# Fitting a minibinder to an EfeO-type cupredoxin-like domain

A glutamate on one strand of the target, an EfeO-type cupredoxin-like domain-containing protein from Pseudomonadota, offers a binder both backbone pairing and a negative charge beside a hydrophobic patch. All structures and outcomes here are computed predictions, and none comes from an experiment.

Target sequence: MNRIFPWALASLMVVSSGTVIAETLDPIAQREKIVADANWKETETVTITIEEHSYTPNKIVFKAGKAYKLVLKNEGEKKHYFTAPEFYLAISTRKIEAPNQGEIKAPHVIALEVMPKGTLELYFVPVTKGNYTTYCTIEDHRKQGMEGVLQIE

Starting 64-residue binder: DDDDDYDDAGIKIILPDGSSLYFYKKGKKTFLEARKPNGSSRRMDVNLSDVTEKEIEELIKKFQ

The two are predicted to dock like this:
């Protein structure tokens, strides 16, 4: 009498098929699911101070799958951009918020403009591991030092 | 008037085609200004404290 238990084999076959597909998802195309599944109760806040002509810090390491609030605080006298086309494609954005002004859900951006003395907050989940560049696109500000590395690991 | 800089702590984003969207509050109302790379623009009154992705996509289509 074979006691190999048909129910045990059936259980093993059901478990393995569904989860593999989710790991290959494009962050933009699957943004809503990735954002909904993240643990926003444990959001990590990271602040970049912007001024002429630097980002401080100019290198940040994010962990894939974690919920983040990136605070872009411009303490300078001029507007600056946080341009990062490849980084924005590598994350799932929940929202962009200006304190006391409101929020928008616009996941397809290439840059944020931060006004003098202004603050923007980016809520997101990093997805695609890699090294990405951010820079200011005004005149020669990038050459003057306004460049940084955003790593997702 | 063009006193947009009184409430200049709003949200300005740059889209893949180079267009910009500027969301800002003036008093109790929220405004959207969309500007194409060629300089043409449109300002409208939006009646909410946050704007959904679908509303953004519809506005972008109107300016494309």
């Amino acid at each position: 009498m074979n006691r190999i238990f048909p129910w045990a084999l059936a259980s093993l076959m059901v478990v393995s098929s569904g989860t593999v597909i989710a790991e290959t998802l494009d962050p933009i195309a699957q943004r809503e699911k990735i954002v909904a599944d993240a643990n926003w109760k444990e959001t990590e806040t990271v602040t970049i101070t912007i001024e002429e002509h630097s980002y401080t810090p100019n290198k940040i390491v994010f962990k894939a799958g974690k919920a983040y609030k990136l605070v872009l605080k411009n303490e300078g006298e001029k507007k600056h951009y946080f341009t990062a086309p490849e980084f924005y494609l590598a994350i799932s954005t929940r929202k962009i918020e200006a304190p006391n002004q409101g929020e928008i859900k616009a996941p397809h951006v290439i840059a944020l403009e931060v006004m003098p003395k202004g603050t923007l907050e980016l809520y997101f989940v990093p997805v695609t591991k890699g090294n990405y560049t951010t820079y200011c696109t005004i005149e020669d500000h990038r050459k003057q030092g306004m460049e940084g590395v955003l790593q997702i690991e | 008037d063009d006193d947009d800089d009184y409430d200049d702590a709003g949200i300005k984003i740059i889209l893949p085609d180079g267009s910009s969207l500027y969301f800002y509050k003036k008093g109790k109302k929220t405004f959207l200004e969309a500007r194409k790379p060629n300089g043409s623009s449109r300002r409208m009154d939006v009646n909410l404290s946050d704007v959904t992705e679908k509303e953004i996509e519809e506005l972008i289509k109107k300016f494309q």

That glutamate is Glu113. The binder's first strand forms backbone hydrogen bonds with it and with target Ile110 and Ala111. A binder loop pairs with target Glu103 and Lys105, and the helix that follows reaches target Arg31. Each trial alters the parent, meaning the best design so far, and every substitution is in the binder.

## 1. K12P and D50K

Lys12, on the first strand, makes a salt bridge and a backbone hydrogen bond with target Glu113, while loop residue Asp50 lies against the like-charged target Glu103. What do K12P and D50K do?

The design comes out far behind in the prediction, with no reliable placement on the target. Proline is the likelier cause, since it removes the charge and fits strands poorly.

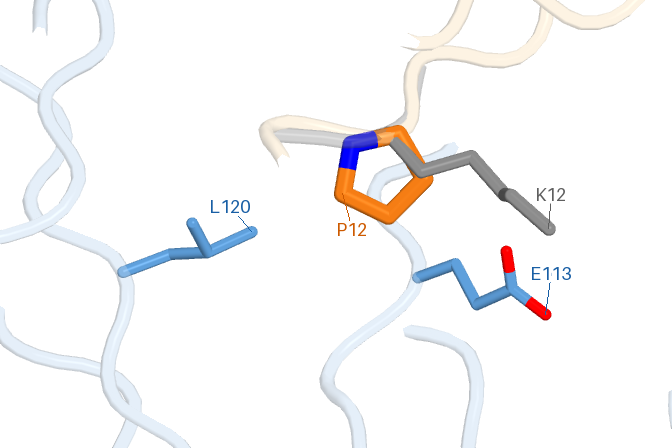
K12P near target Glu113 and Leu120, with the old side chain gray, the new one orange and target residues blue. Only one of the repeated predictions is pictured each time, with dashes for its possible hydrogen bonds; the text goes by what most predictions agree on, which may be fewer bonds.

## 2. K12P and S49A

Loop residue Ser49 only grazes target Gly102 and Glu103. What if S49A accompanies K12P, which again replaces the partner of Glu113?

This pair also falls far behind, and no dependable complex emerges. The shared proline becomes the stronger suspect.

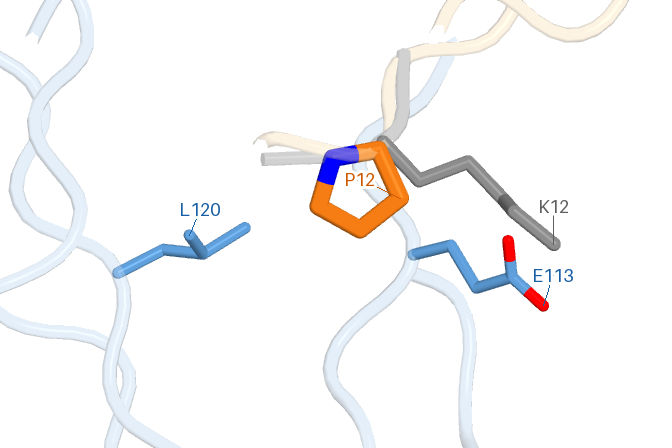
K12P beside target Glu113 and Leu120.

## 3. S49A and V51A

Loop residue Val51 pairs its backbone with target Glu103 and Lys105 and rests on Ile104. How does V51A fare alongside the peripheral S49A?

The prediction puts it about level with the parent. Ala49 has no lasting contact and Ala51 merely brushes Lys105. New packing by binder Ile13 and Glu53, and the separation of Asp50 from Glu103, may compensate.

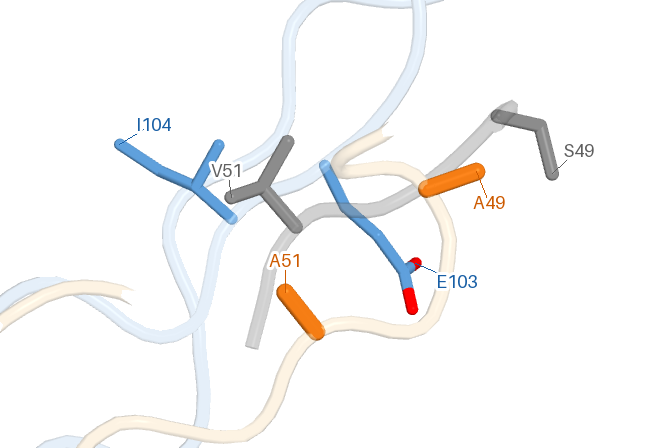
V51A and S49A with target Glu103 and Ile104.

## 4. G10I, I14Y, D50K and V51L

On the first strand, Gly10 skims target Gln101, and Ile14 lies against target Tyr81, Ile110 and Ala111. What follows when G10I and I14Y join D50K and V51L in the loop by Glu103?

The variant lands far behind in the prediction. Tyr14 adds hydrogen bonds to Tyr81 and Glu113, and Ile10 meets Gln101, but positions 13 and 51 lose their packing against target Ile104. The added bulk may fit poorly, though no single substitution can be blamed.

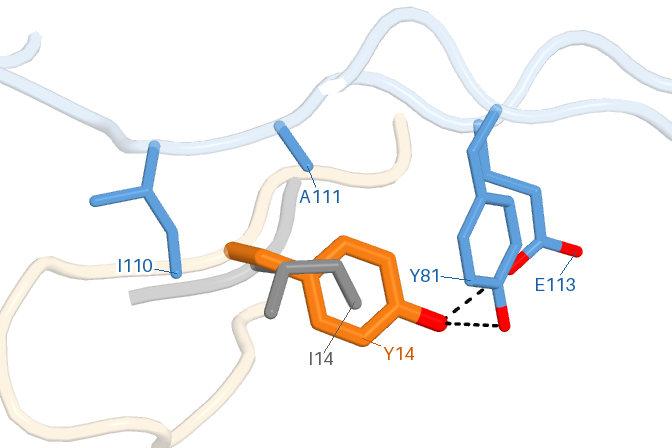
I14Y among target Tyr81, Ile110, Ala111 and Glu113.

## 5. I13Y and S49K

Binder Ile13 nestles against target Ile104, Val109 and Leu112, whereas Ser49 hardly reaches the target. How are I13Y and S49K received?

They come out behind. Tyr13 keeps those contacts and adds target Pro107, Lys49 finds no steady partner, and binder Ile11 loses target Glu103. A large ring with a polar tip may suit this hydrophobic patch less than an aliphatic chain.

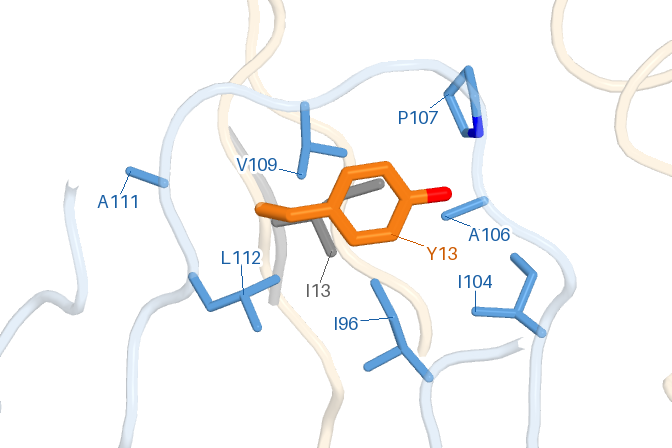
I13Y amid target Ile104, Pro107, Val109 and Leu112.

## 6. I14A, L15K, P16T and S49H

Ile14 covers target Tyr81, Ile110 and Ala111, and Pro16, just past the strand, leans on target His108 and Ile110. Leu15 and Ser49 make only glancing contact. What comes of I14A, L15K, P16T and S49H?

The prediction leaves this design far behind, without a trustworthy binding arrangement. Removing three consecutive hydrophobic side chains plausibly weakens this end of the strand.

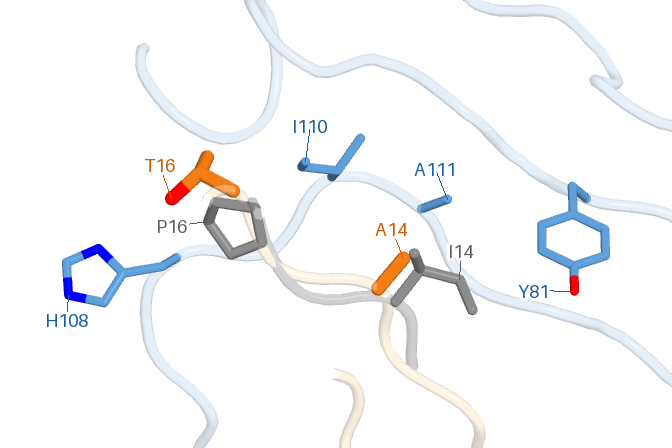
I14A and P16T with target Tyr81, His108, Ile110 and Ala111.

## 7. G10A, I14T, F23L and D50K

Phe23, on the second strand, touches target Ile104. Gly10 sits near target Gln101, Ile14 against Tyr81 and Asp50 against Glu103. Where do G10A, I14T, F23L and D50K lead?

This design comes out ahead in the prediction and becomes the parent. Ala10 contacts Gln101, Leu23 reaches target Gly102 as well as Ile104, and Thr14 gives up Tyr81 while keeping its backbone bonds. Lys50 removes a likely repulsion with Glu103, but the credit belongs to the set.

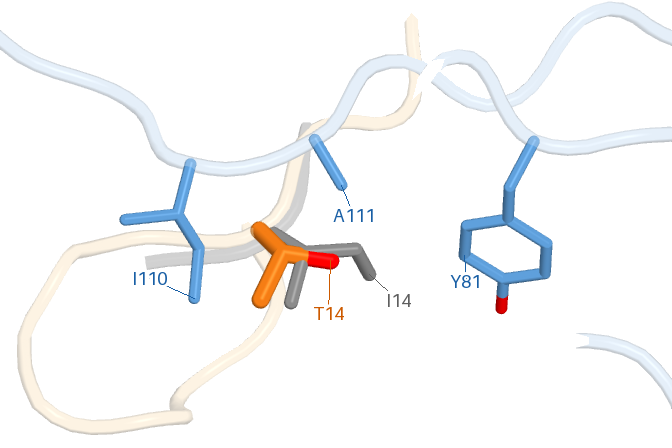
I14T beside target Tyr81, Ile110 and Ala111.

## 8. I11R and E53V

First-strand Ile11 fits among target Ile96, Glu97, Ala98, Glu103 and Ile104, and Glu53, in the second helix, forms a salt bridge with target Arg31. What happens with I11R and E53V?

The pair finishes far behind, and its position on the target is uncertain. Placing a charge in a largely hydrophobic site and deleting a salt bridge could both be costly.

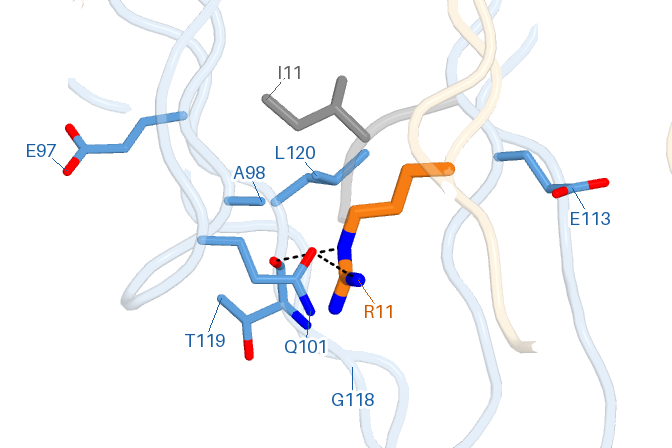
I11R near target Glu97, Ala98, Gln101 and Leu120.

## 9. K12M, L15F, V51D and E53Q

Lys12 and Glu53 supply the salt bridges, Val51 rests on target Ile104, and Leu15 skims target His108 and Ile110. How do K12M, L15F, V51D and E53Q compare?

They trail far behind in the prediction, which yields no convincing complex. Neither methionine nor glutamine can form a salt bridge, and Asp51 would bring negative charge near target Glu103, so several causes are possible.

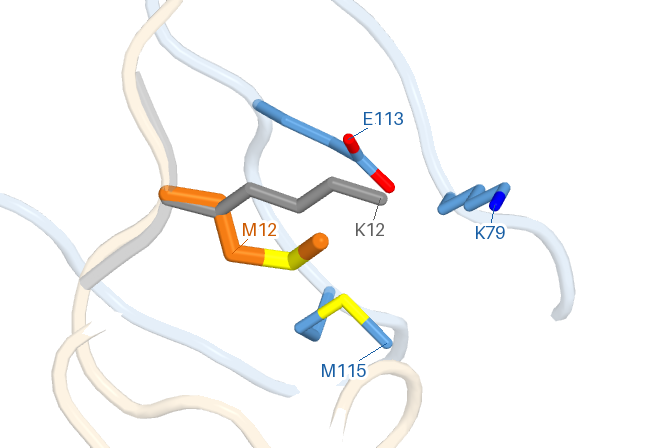
K12M with target Lys79, Glu113 and Met115.

## 10. D7E and I13L

Asp7, in the first helix, grazes target Met115, and Ile13 now contacts target Val109 and Leu112. Do the conservative substitutions D7E and I13L matter?

They put the design ahead in the prediction, and both are carried forward. Leu13 keeps Val109 and trades Leu112 for target Ile96 and Pro107, while Glu7 stays peripheral. A better fit by leucine is the likely reason, though it is not tested alone.

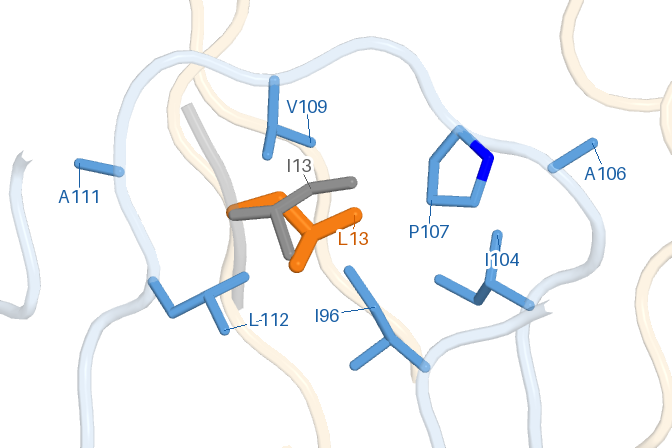
I13L amid target Ile96, Pro107, Val109 and Leu112.

## 11. K26E and S49A

Second-strand Lys26 has no lasting target contact, and in this parent Ser49 pairs its backbone with target Glu103. What is the effect of K26E and S49A?

The result is far behind the parent. Ala49 keeps the bond and Glu26 still lacks a partner, so the contacts offer no explanation. The charge reversal might disturb the binder itself.

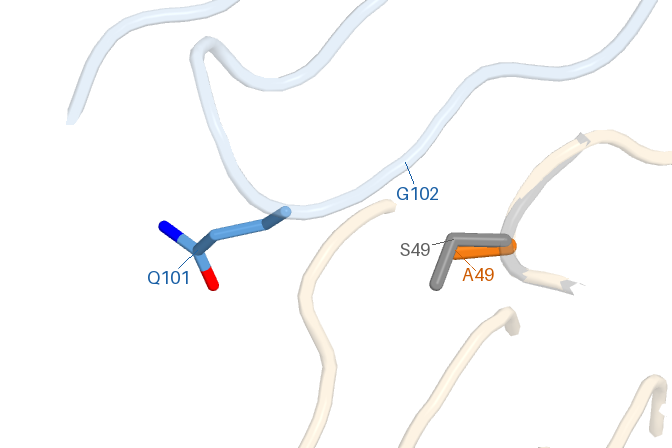
S49A near target Gln101 and Gly102.

## 12. A10R, L15M, L23A and E53Q

Ala10 touches target Gln101, Leu15 skims Ile110, Leu23 covers Gly102 and Ile104, and Glu53 pairs with Arg31. How does the design fare with A10R, L15M, L23A and E53Q?

It drops far behind in the prediction. Arg10 gains a hydrogen bond to Gln101 and Met15 remains marginal, but Ala23 loses Gly102, Gln53 loses the salt bridge, and Ser49 loses its backbone bond. The losses probably outweigh the gain.

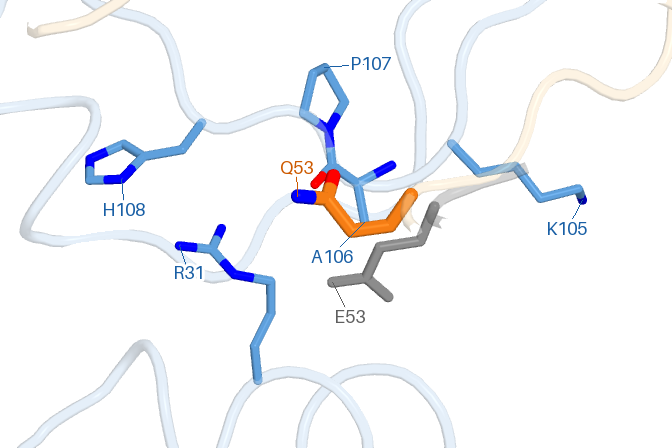
E53Q with target Arg31, Lys105, Ala106 and Pro107.

## 13. A10Y, L23N, K50R and I56A

Second-helix Ile56 lies on target Ile104 and Pro107. Ala10 meets target Gln101, Leu23 meets Gly102 and Ile104, and Lys50 meets Glu103. What about A10Y, L23N, K50R and I56A?

Together they come out behind. Tyr10 spreads onto target Ala98 and Gly102, and Arg50 forms a salt bridge with Glu103, although it nears the like-charged target Lys95. Asn23 and Ala56 both give up hydrophobic packing, which may cost more than these additions repay.

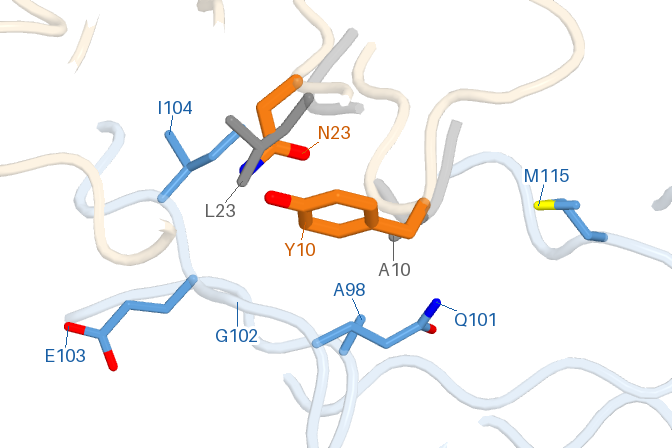
A10Y and L23N with target Ala98, Gln101, Gly102 and Ile104.

## 14. K12P and K26E

Lys12 now touches target Met115 as well as Glu113, while Lys26 has no steady partner. How does this parent respond to K12P and K26E?

The prediction places the variant far behind. Pro12 retains a backbone bond and its packing but loses the salt bridge, and binder Pro16 slips off target Ile110. Either substitution could contribute.

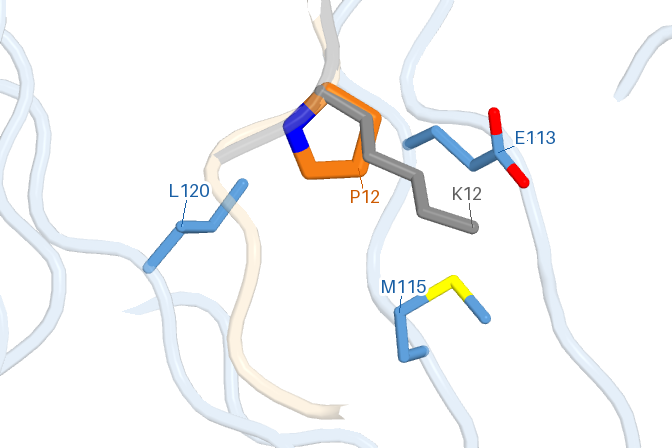
K12P with target Glu113, Met115 and Leu120.

## 15. K12P and S49A

Lys12 and Ser49 bond through their backbones to target Glu113 and Glu103, respectively. What do K12P and S49A do on this parent?

Again the design ends up far behind. Both backbone bonds survive, which points toward the missing salt bridge or strain from proline.

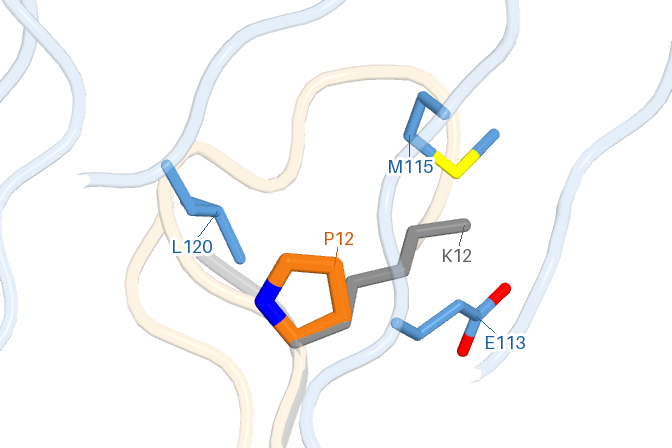
K12P facing target Glu113, Met115 and Leu120.

## 16. K12R and S49A

What if the same two partners of target Glu113 and Glu103 undergo K12R and S49A instead?

The variant draws roughly level in the prediction, and the parent stays. Arg12 preserves the salt bridge and backbone bond, despite approaching target Lys79. Only position 12 differs from the previous trial, so proline accounts for that gap, though its charge and shape effects cannot be separated.

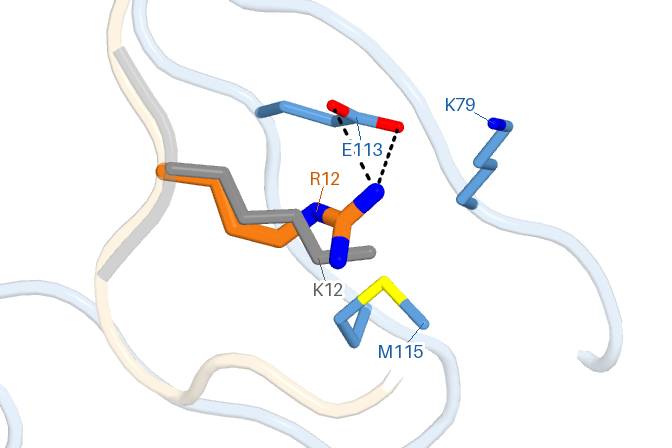
K12R near target Lys79, Glu113 and Met115.

## 17. A10V, K12R, S49A and V51A

Ala10 rests on target Gln101 and Val51 on target Ile104. What changes when A10V and V51A accompany K12R and S49A?

This combination comes out far behind. All four positions keep their contacts, leaving the drop unexplained. Comparison with the previous trial implicates A10V, V51A or both, although V51A is tolerated in trial 3.

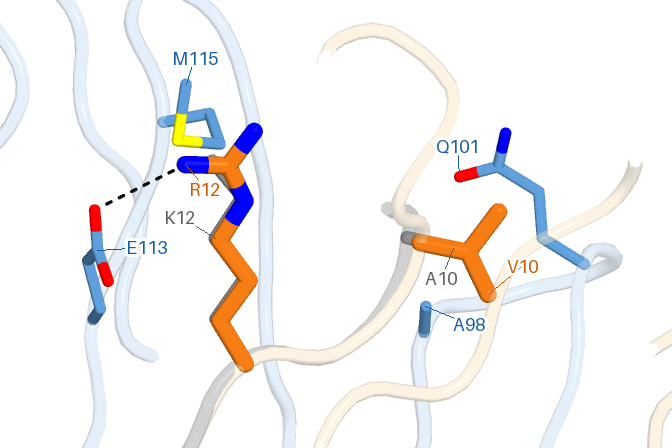
K12R and A10V with target Ala98, Gln101, Glu113 and Met115.

## 18. I11L and K25N

Ile11 occupies the patch around target Ile96, Ala98 and Ile104, and second-strand Lys25 brushes target Gln101. How do I11L and K25N turn out?

They fall far behind in the prediction. Leu11 keeps every partner and adds target Leu120, while Asn25 still brushes Gln101, so contacts do not account for it. The new residues may support the binder's strands less well.

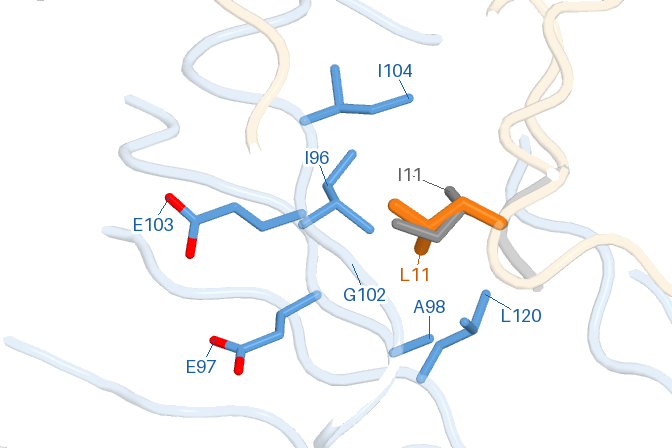
I11L among target Ile96, Ala98, Ile104 and Leu120.

## 19. S49A and T52S

In the loop, Ser49 pairs with target Glu103 and Thr52 grazes target Lys105. Do S49A and T52S shift anything?

The prediction is essentially unchanged, and the parent is kept. Both contacts persist, suggesting that neither the serine hydroxyl nor the threonine methyl contributes much.

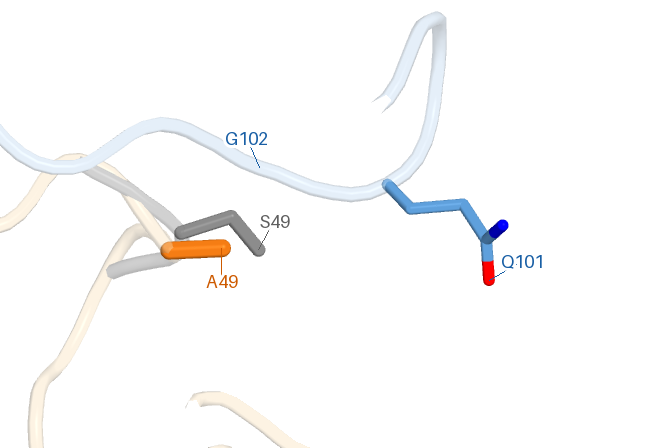
S49A beside target Gln101 and Gly102.

## What the predictions favor

The best design comes from trial 10. It carries D7E, G10A, I13L, I14T, F23L and D50K, and comes out far ahead of the start, with a confidently predicted interface.

Final sequence: DDDDDYEDAAIKLTLPDGSSLYLYKKGKKTFLEARKPNGSSRRMDVNLSKVTEKEIEELIKKFQ

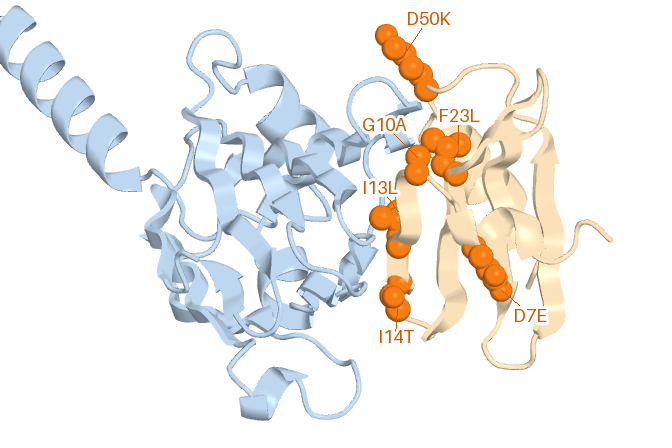
The final complex, with the target pale blue, the binder pale orange and side chains that differ from the start as orange spheres.

The predictions favor a binder strand that pairs with target Ile110, Ala111 and Glu113. Along it, they prefer isoleucine at 11 and leucine at 13 for the hydrophobic patch, with lysine or arginine at 12 facing Glu113. Modest side chains, alanine at 10 and threonine at 14, flank this core, and Pro16 covers target His108 and Ile110.

The loop at binder positions 49 to 51 adds backbone pairing with target Glu103 and Lys105, with lysine at 50 in the preferred combination. Hydrophobic Leu23, Val51 and Ile56 gather around target Ile104, and acidic Glu53 meets target Arg31. Positions 49 and 52 tolerate small substitutions.

The clearest thing to avoid is proline at 12. Designs with a charge at 11, tyrosine at 13 or 14, anything larger than alanine at 10, glutamate at 26 or a neutral residue at 53 also come out behind, though always alongside other substitutions. Extra contacts alone do not ensure better predicted binding.